An aspartate, set in a helix right beside an arginine, marks the site approached here on a bacterial DUF771 domain-containing protein. The binder was an antibody Fv. All structures and binding outcomes below were computed, not measured.

Target: MSQTIEINTPLQILIPSHLKVVEIEEYESLKKKDLMGKTWTMENLKDQLKTTDEDWIKEKILYPNRDILDVRNGGFVRYSKGKGNPWKFNALEMAKYLQDNWADIMSD

Starting design: VH: EVQLQQSGAELVRPGSSVKISCKGSGYTFDDGVMNWVKQRPGQGLEWIGQIYLDDGFTNYNGKFKGKATLTADKSSSTAYMQLSSLTSEDSAVYFCASVLWRNGRLYYFWGQGTSVTVSS VL: DIVLTQSPASLTVSLGQRATISCRASESLYRIGNNYLHWYQQKPGQPPKLLIYRASNLASGIPARFSGSGSRTDFTLTINPVEADDVATYYCQQVLRGPLTFGGGTKLEIK

This is the structural model for those sequences.
Amino acid sequence: MSQTIEINTPLQILIPSHLKVVEIEEYESLKKKDLMGKTWTMENLKDQLKTTDEDWIKEKILYPNRDILDVRNGGFVRYSKGKGNPWKFNALEMAKYLQDNWADIMSD
Amino acid sequence: EVQLQQSGAELVRPGSSVKISCKGSGYTFDDGVMNWVKQRPGQGLEWIGQIYLDDGFTNYNGKFKGKATLTADKSSSTAYMQLSSLTSEDSAVYFCASVLWRNGRLYYFWGQGTSVTVSS
Amino acid sequence: DIVLTQSPASLTVSLGQRATISCRASESLYRIGNNYLHWYQQKPGQPPKLLIYRASNLASGIPARFSGSGSRTDFTLTINPVEADDVATYYCQQVLRGPLTFGGGTKLEIK
């Protein structure tokens, strides 16, 4: 909840040259653009989740949710078919998914 | 042209099992995800589960775990659903449906349905 | 499970009129610019047929008089103008989270 204080004299607020004021909607759009068009590998996903445990990722996230994540169902994950067919992830979609489902993913 | 042909109507006794087939033609079977849907007379649609035709991976609606078993035979381009321990609640029309996403468009191909009647 | 509630359960309209069918989801179906809801038409003795995917995209071979709208939890299928061939039951389905649940259906009849 925001509060306001009325000031009856002119006020100037200096924005340092290395900082910029932006609206929250613009900020969120810029974060999404950093991932736009990028493809993650399993190694990128491990790095994002700060784990080396690929089996945990598969069993906790990828296999239980294949009905929505697999590109063959309209999702954003190319499920590995073995050697020579590596996992691939749409970076933007995967990042958003992880953010939206963080509590469920990290729960026991 | 993608076509899904299901096996014919079944009249079976309570407690028995039935196996419904769904044969695909007209596209690469290995790329497909076969879904199964139940419709009781005069009622809506229920998603039973799906099978990935290349590796046999299955996802089930929890309601149908232990009731339905999905399998596939790549060599004959045929998916199967077995229903076990049949009761009157299993009397329905069962559809197979293959989903395919190509170039941002969704294609859905449905079998004609298989009627299963469980009668004493 | 995500519950989809369709209304009305049955609808009667005159030829050439507009028909509007509602589907409400128990949780948001929105994710990164998409709403994960499909609409199907089913005539008696036939399998369902896809009309609209991802809330507003017209499926291949479906006439432009069918359209979908809405976002998050509230979705609408519109048929305008209604033709005799549109007598059917219409279903919504969510595809955001398993199990992939359907709405209860809406019967459309013509006066």

Binder residues carry HC (heavy chain) or LC (light chain), numbered sequentially along each chain rather than by an antibody scheme. Residues without a prefix belong to the target. The aspartate was D67, and the starting design served as the first lead.

## Trial 1: HC 30 and 52

The variant with HC D to Q at position 30 and HC Y to F at position 52 was predicted to bind far worse. It had no reliable pose. HC D30 had only grazed R72, whereas HC Y52, in CDR-H2, had hydrogen-bonded to N73 and the R66 backbone. Phenylalanine lacks the hydroxyl, making it the likelier culprit.

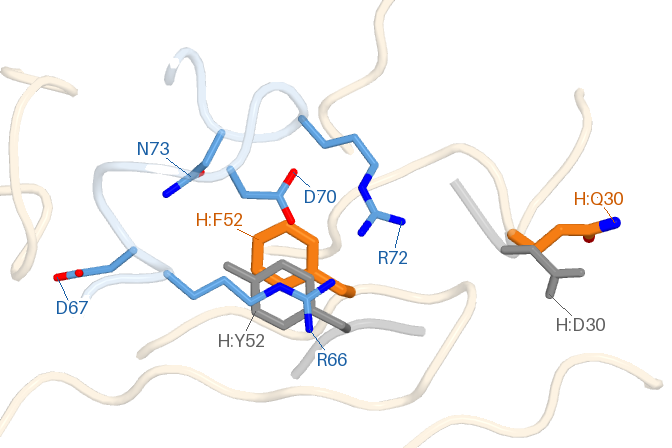
HC Y to F at position 52 and D to Q at position 30 near R66, R72 and N73, with old side chains gray, new ones orange and target residues blue. In every panel, a dashed line is a polar contact in that particular model; the text goes by what most predictions agree on, which may be fewer bonds.

## Trial 2: HC 101 and LC 100

My read on HC W to T at position 101 with LC L to F at position 100 was a predicted loss in affinity. No convincing pose emerged. In CDR-H3, HC W101 had lain against N73 and G74, a surface threonine may be too small to cover. LC L100 had merely brushed D67 and I68.

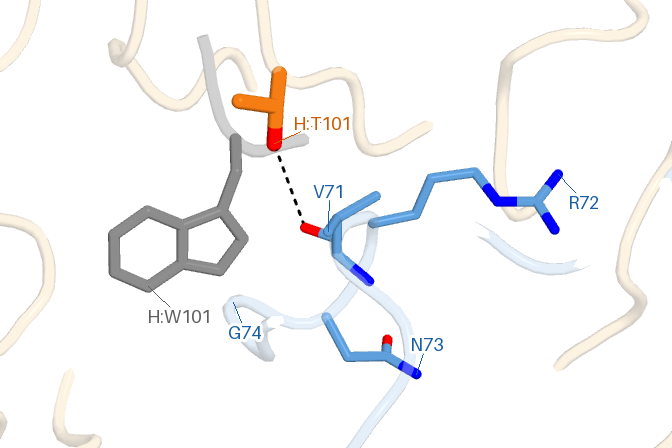
HC W to T at position 101, beside R72, N73 and G74.

## Trial 3: HC 101 and LC 100

The outcome of HC W to Y at position 101 with LC L to K at position 100 was a predicted gain in binding. The pose shifted, and HC Y101 lay along R72, N73 and G74. LC K100, in CDR-L3, formed a salt bridge with D67, which also gained hydrogen bonds from HC Q50 and HC Y52. Polar partners plausibly suited that carboxylate better than leucine had. This became the current lead.

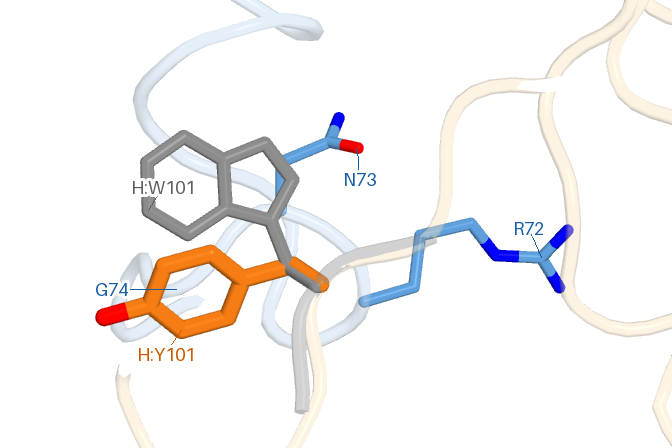
HC W to Y at position 101 by R72, N73 and G74, with the old binder laid onto the new pose.

## Trial 4: HC 33 and LC 34

With HC V to R at position 33 and LC N to R at position 34, modelled binding surpassed the current lead's. Neither old CDR1 side chain had done much. HC R33 reached far enough to salt-bridge D67 and hydrogen-bond to N73, while LC R34 bonded to the G74 backbone. Either could have helped, and both were carried forward.

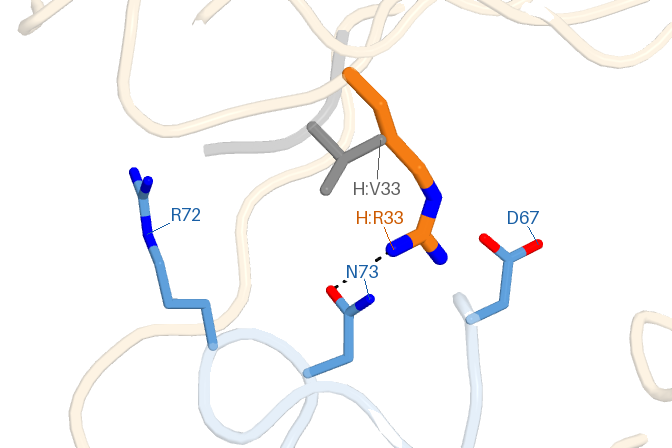
HC V to R at position 33, with D67, R72 and N73.

## Trial 5: HC 52 and LC 54

HC Y to P at position 52 with LC R to G at position 54 amounted to a large predicted downgrade. No pose could be trusted. Proline could not reproduce the tyrosine's hydrogen bonds to D67 and N73, nor glycine the arginine's bond to the N73 backbone.

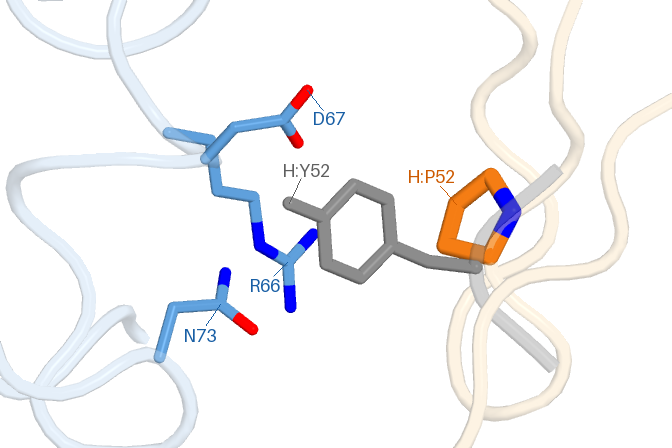
HC Y to P at position 52 near R66, D67 and N73, with the variant laid onto the earlier pose.

## Trial 6: HC 57 and 101

The variant with HC F to Y at position 57 and HC Y to L at position 101 was predicted to bind about equally. HC Y57 kept Y63 but left R66, and HC L101 kept R72 and N73 but left G74. Bulky, uncharged replacements seemed tolerable, though the current lead stayed.

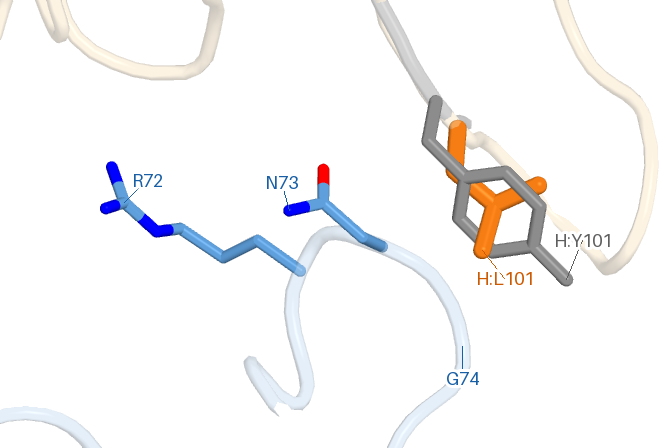
HC Y to L at position 101, beside R72, N73 and G74.

## Trial 7: HC 50 and LC 54

I read HC Q to K at position 50 with LC R to E at position 54 as a predicted drop in affinity. HC K50 turned a hydrogen bond with D67 into a salt bridge, but HC Y52 lost the D67 backbone. LC E54, unable to donate a hydrogen bond, let go of N73. With HC R33 and LC K100 already at D67, another cation may have added little.

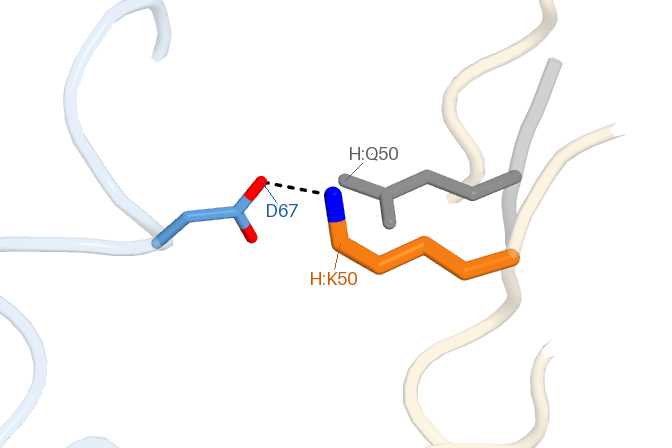
HC Q to K at position 50, next to D67.

## Trial 8: HC 57 and 101

The result of HC F to G at position 57 with HC Y to K at position 101 was a large predicted loss. No dependable pose remained. Glycine removed the ring that had rested on Y63 and R66, and lysine may have been repelled by R72.

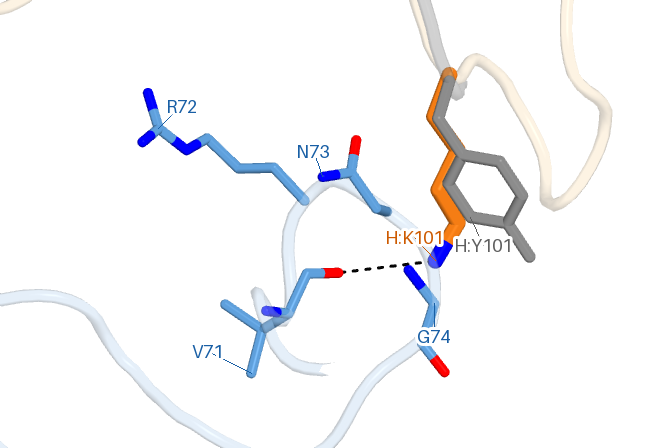
HC Y to K at position 101, near R72, N73 and G74.

## Trial 9: HC 33 and LC 34

With HC R to S at position 33 and LC R to Q at position 34, computed binding fell below the current lead's. Neither shorter, neutral side chain held the target, so their links to D67, N73 and G74 vanished. This echoed trial 4 without separating the two arginines.

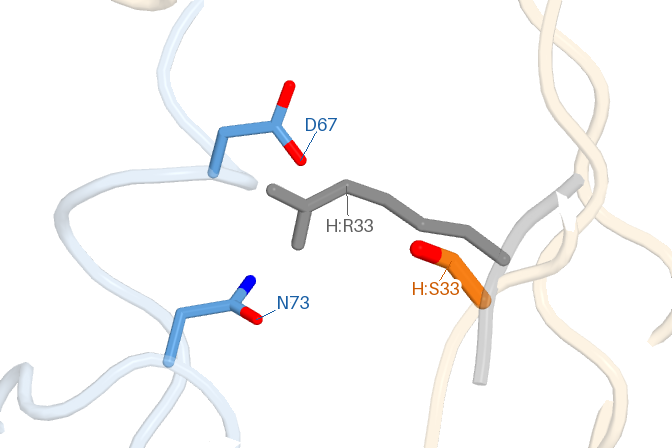
HC R to S at position 33, with D67 and N73.

## Trial 10: HC 50 and 101

HC Q to I at position 50 with HC Y to H at position 101 counted as a predicted downgrade. Isoleucine could not hydrogen-bond to D67, and histidine no longer covered R72. HC R33 also lost its salt bridge and sat near the like-charged R72, suggesting a disturbed network around D67.

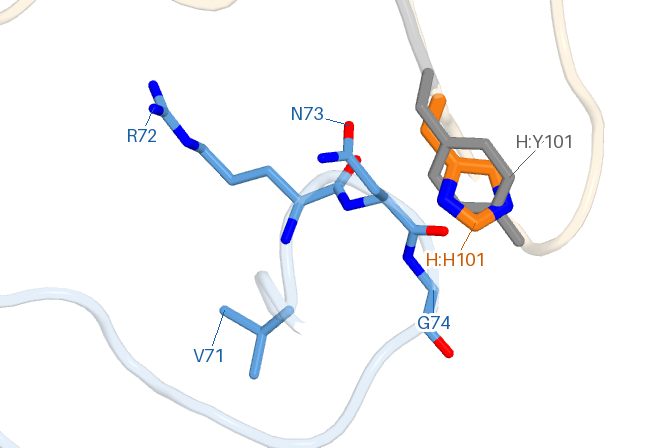
HC Y to H at position 101, beside R72, N73 and G74.

## Trial 11: HC 33 and 57

The variant with HC R to L at position 33 and HC F to T at position 57 was expected to bind far worse. The pose moved. HC L33 lay against R72 instead of pairing with D67, HC T57 scarcely reached R66, and HC Y52 lost its bonds to D67. New salt bridges from HC D30 and HC D31 to K81 apparently could not compensate.

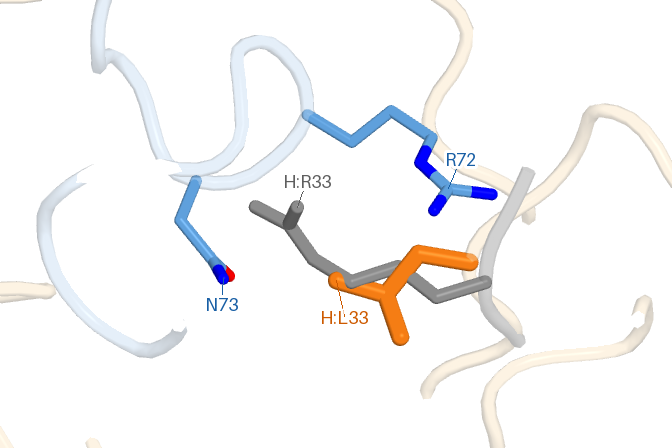
HC R to L at position 33 near R72 and N73, with the old binder laid onto the new pose.

## Trial 12: HC 101 and LC 31

My reading of HC Y to W at position 101 with LC R to K at position 31 was no real difference in predicted affinity. Tryptophan covered the same stretch as tyrosine, and LC 31 moved from I68 to Y97. This hinted that trial 3 owed more to LC K100 than to its ring swap. The current lead stayed.

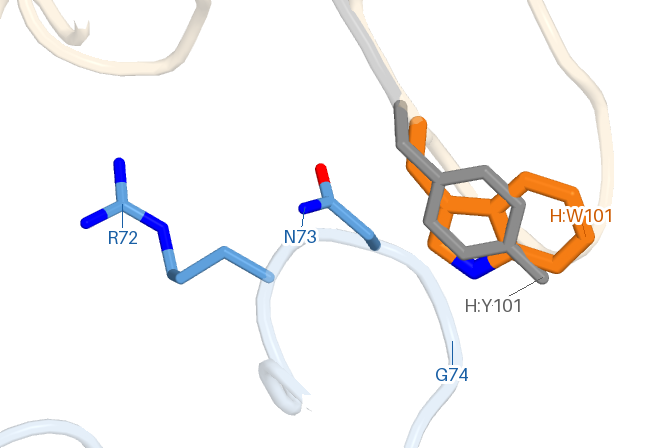
HC Y to W at position 101, against R72, N73 and G74.

## Trial 13: HC 52 and LC 34

The outcome of HC Y to I at position 52 with LC R to Q at position 34 was a predicted loss of binding. Isoleucine still touched R66 but offered no hydrogen bonds to D67 or N73. LC Q34 left G74, and HC D54 lost its salt bridge with R66.

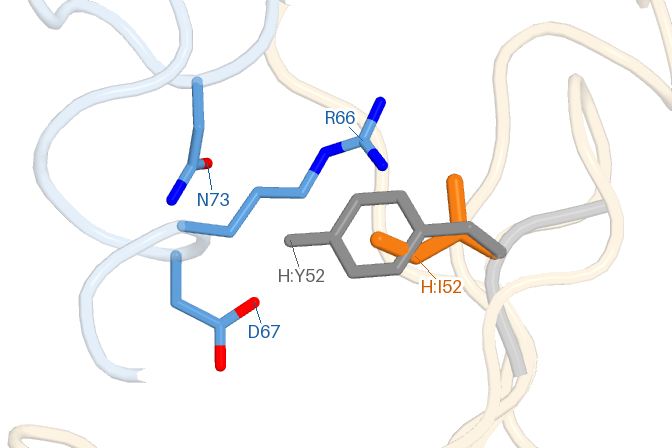
HC Y to I at position 52, with R66, D67 and N73.

## Trial 14: HC 55 and 59

With HC D to G at position 55 and HC N to E at position 59, modelled binding was weaker than the current lead's. Glycine gave up a salt bridge to R66, while glutamate brought negative charge close to D67. Both swaps looked electrostatically costly.

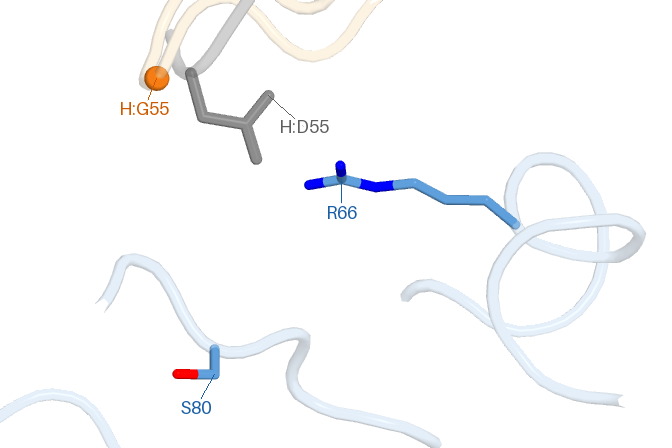
HC D to G at position 55, near R66 and S80.

## Trial 15: HC 31 and 52

HC D to E at position 31 with HC Y to L at position 52 came out as a predicted downgrade. Despite keeping its charge, HC E31 lost the salt bridge to R72, perhaps through its extra length. Leucine, like isoleucine, touched R66 but left D67 and N73.

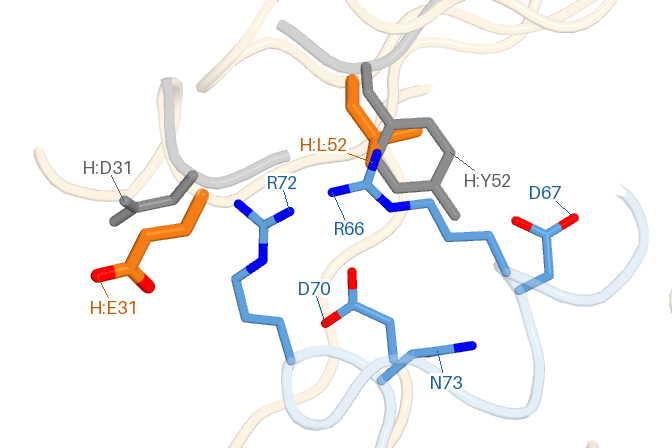
HC Y to L at position 52 and D to E at position 31, near R66, D67, R72 and N73.

## Trial 16: HC 52 and LC 36

The variant with HC Y to Q at position 52 and LC Y to F at position 36 was predicted to bind worse. LC F36 still rested on I68, which pointed suspicion at HC Q52. Although polar, glutamine did not recover the bonds to D67 and N73, so tyrosine's reach and rigidity probably mattered too.

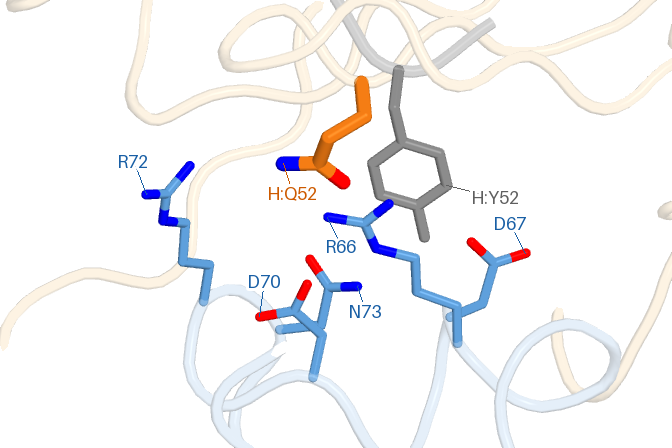
HC Y to Q at position 52, with R66, D67 and N73.

## Trial 17: HC 57 and LC 96

I took HC F to L at position 57 with LC L to S at position 96 as a predicted gain in affinity. HC L57 kept both Y63 and R66, while LC S96 largely withdrew from I68, so the direct contacts did not explain it. Smaller side chains may have let neighbors settle: HC N59 now hydrogen-bonded to the Y63 backbone, and LC R31 to N65 and Y97. This became the current lead.

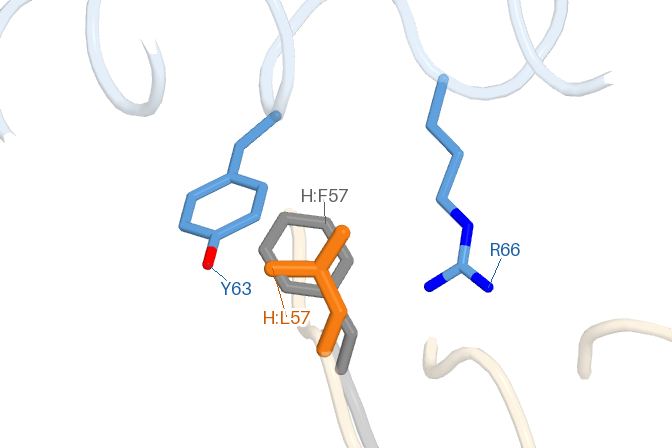
HC F to L at position 57, against Y63 and R66.

## Trial 18: HC 52 and 55

The result of HC Y to W at position 52 with HC D to Y at position 55 was a predicted loss of binding. Tryptophan pressed against R66, D67 and D70 without the tyrosine's hydrogen bonds. HC Y55 traded the R66 salt bridge for contact with K81, which HC D54 stopped pairing with. Bulk seemed a poor substitute for polar contacts.

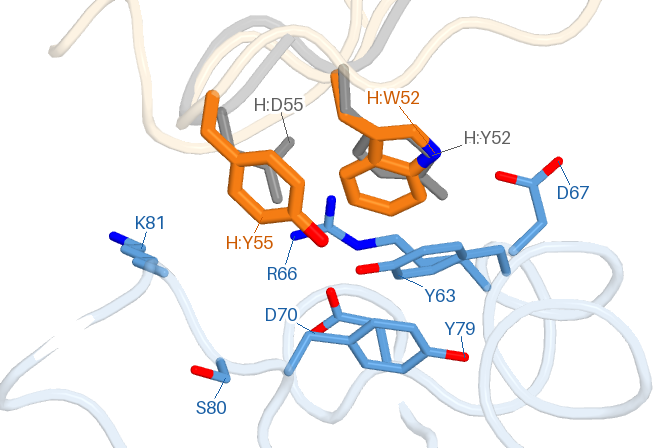
HC Y to W at position 52 and D to Y at position 55, near R66, D67, D70 and K81.

## What the target wants

The best design came from trial 17 and was predicted to bind far better than the start, with a moderately confident interface. It carried HC R33, HC L57, HC Y101, LC R34, LC S96 and LC K100.

Final design: VH: EVQLQQSGAELVRPGSSVKISCKGSGYTFDDGRMNWVKQRPGQGLEWIGQIYLDDGLTNYNGKFKGKATLTADKSSSTAYMQLSSLTSEDSAVYFCASVLYRNGRLYYFWGQGTSVTVSS VL: DIVLTQSPASLTVSLGQRATISCRASESLYRIGRNYLHWYQQKPGQPPKLLIYRASNLASGIPARFSGSGSRTDFTLTINPVEADDVATYYCQQVSRGPKTFGGGTKLEIK

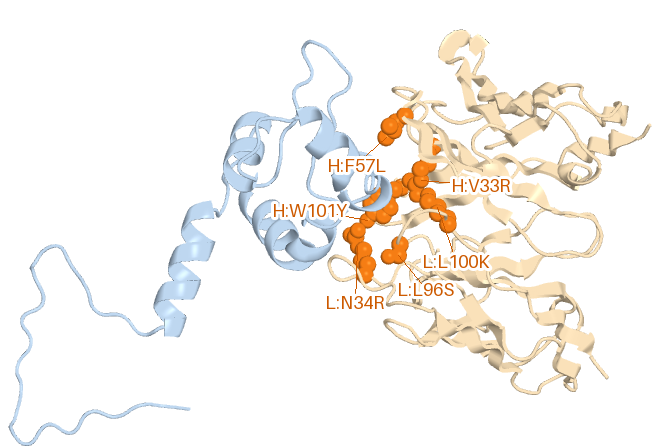
The final complex, with the target pale blue, the binder pale orange and side chains that differ from the start as orange spheres.

Because swaps came in pairs, single-position preferences remain inferences. The predictions favor surrounding D67 with cations at HC 33 and LC 100, plus hydrogen bonds from HC Q50 and HC Y52. Every variant that replaced that tyrosine, which also reached N73, fared worse.

They favor aspartates at HC 31, 54 and 55 facing the basic R66, R72 and K81, and arginine at LC 54 for the N73 backbone. LC R34 arrived with a gain but made no clear contact in the final model. HC 101 appears to need a large uncharged side chain over R72 to G74, and HC 57 a leucine or aromatic ring against Y63. Around I68 and Y97, the model relied on packing and hydrogen bonds from CDR-L1.

The predictions argue against small residues at HC 57, threonine, histidine or lysine at HC 101, negative charge near D67, and trading hydrogen bonds or salt bridges for packing alone.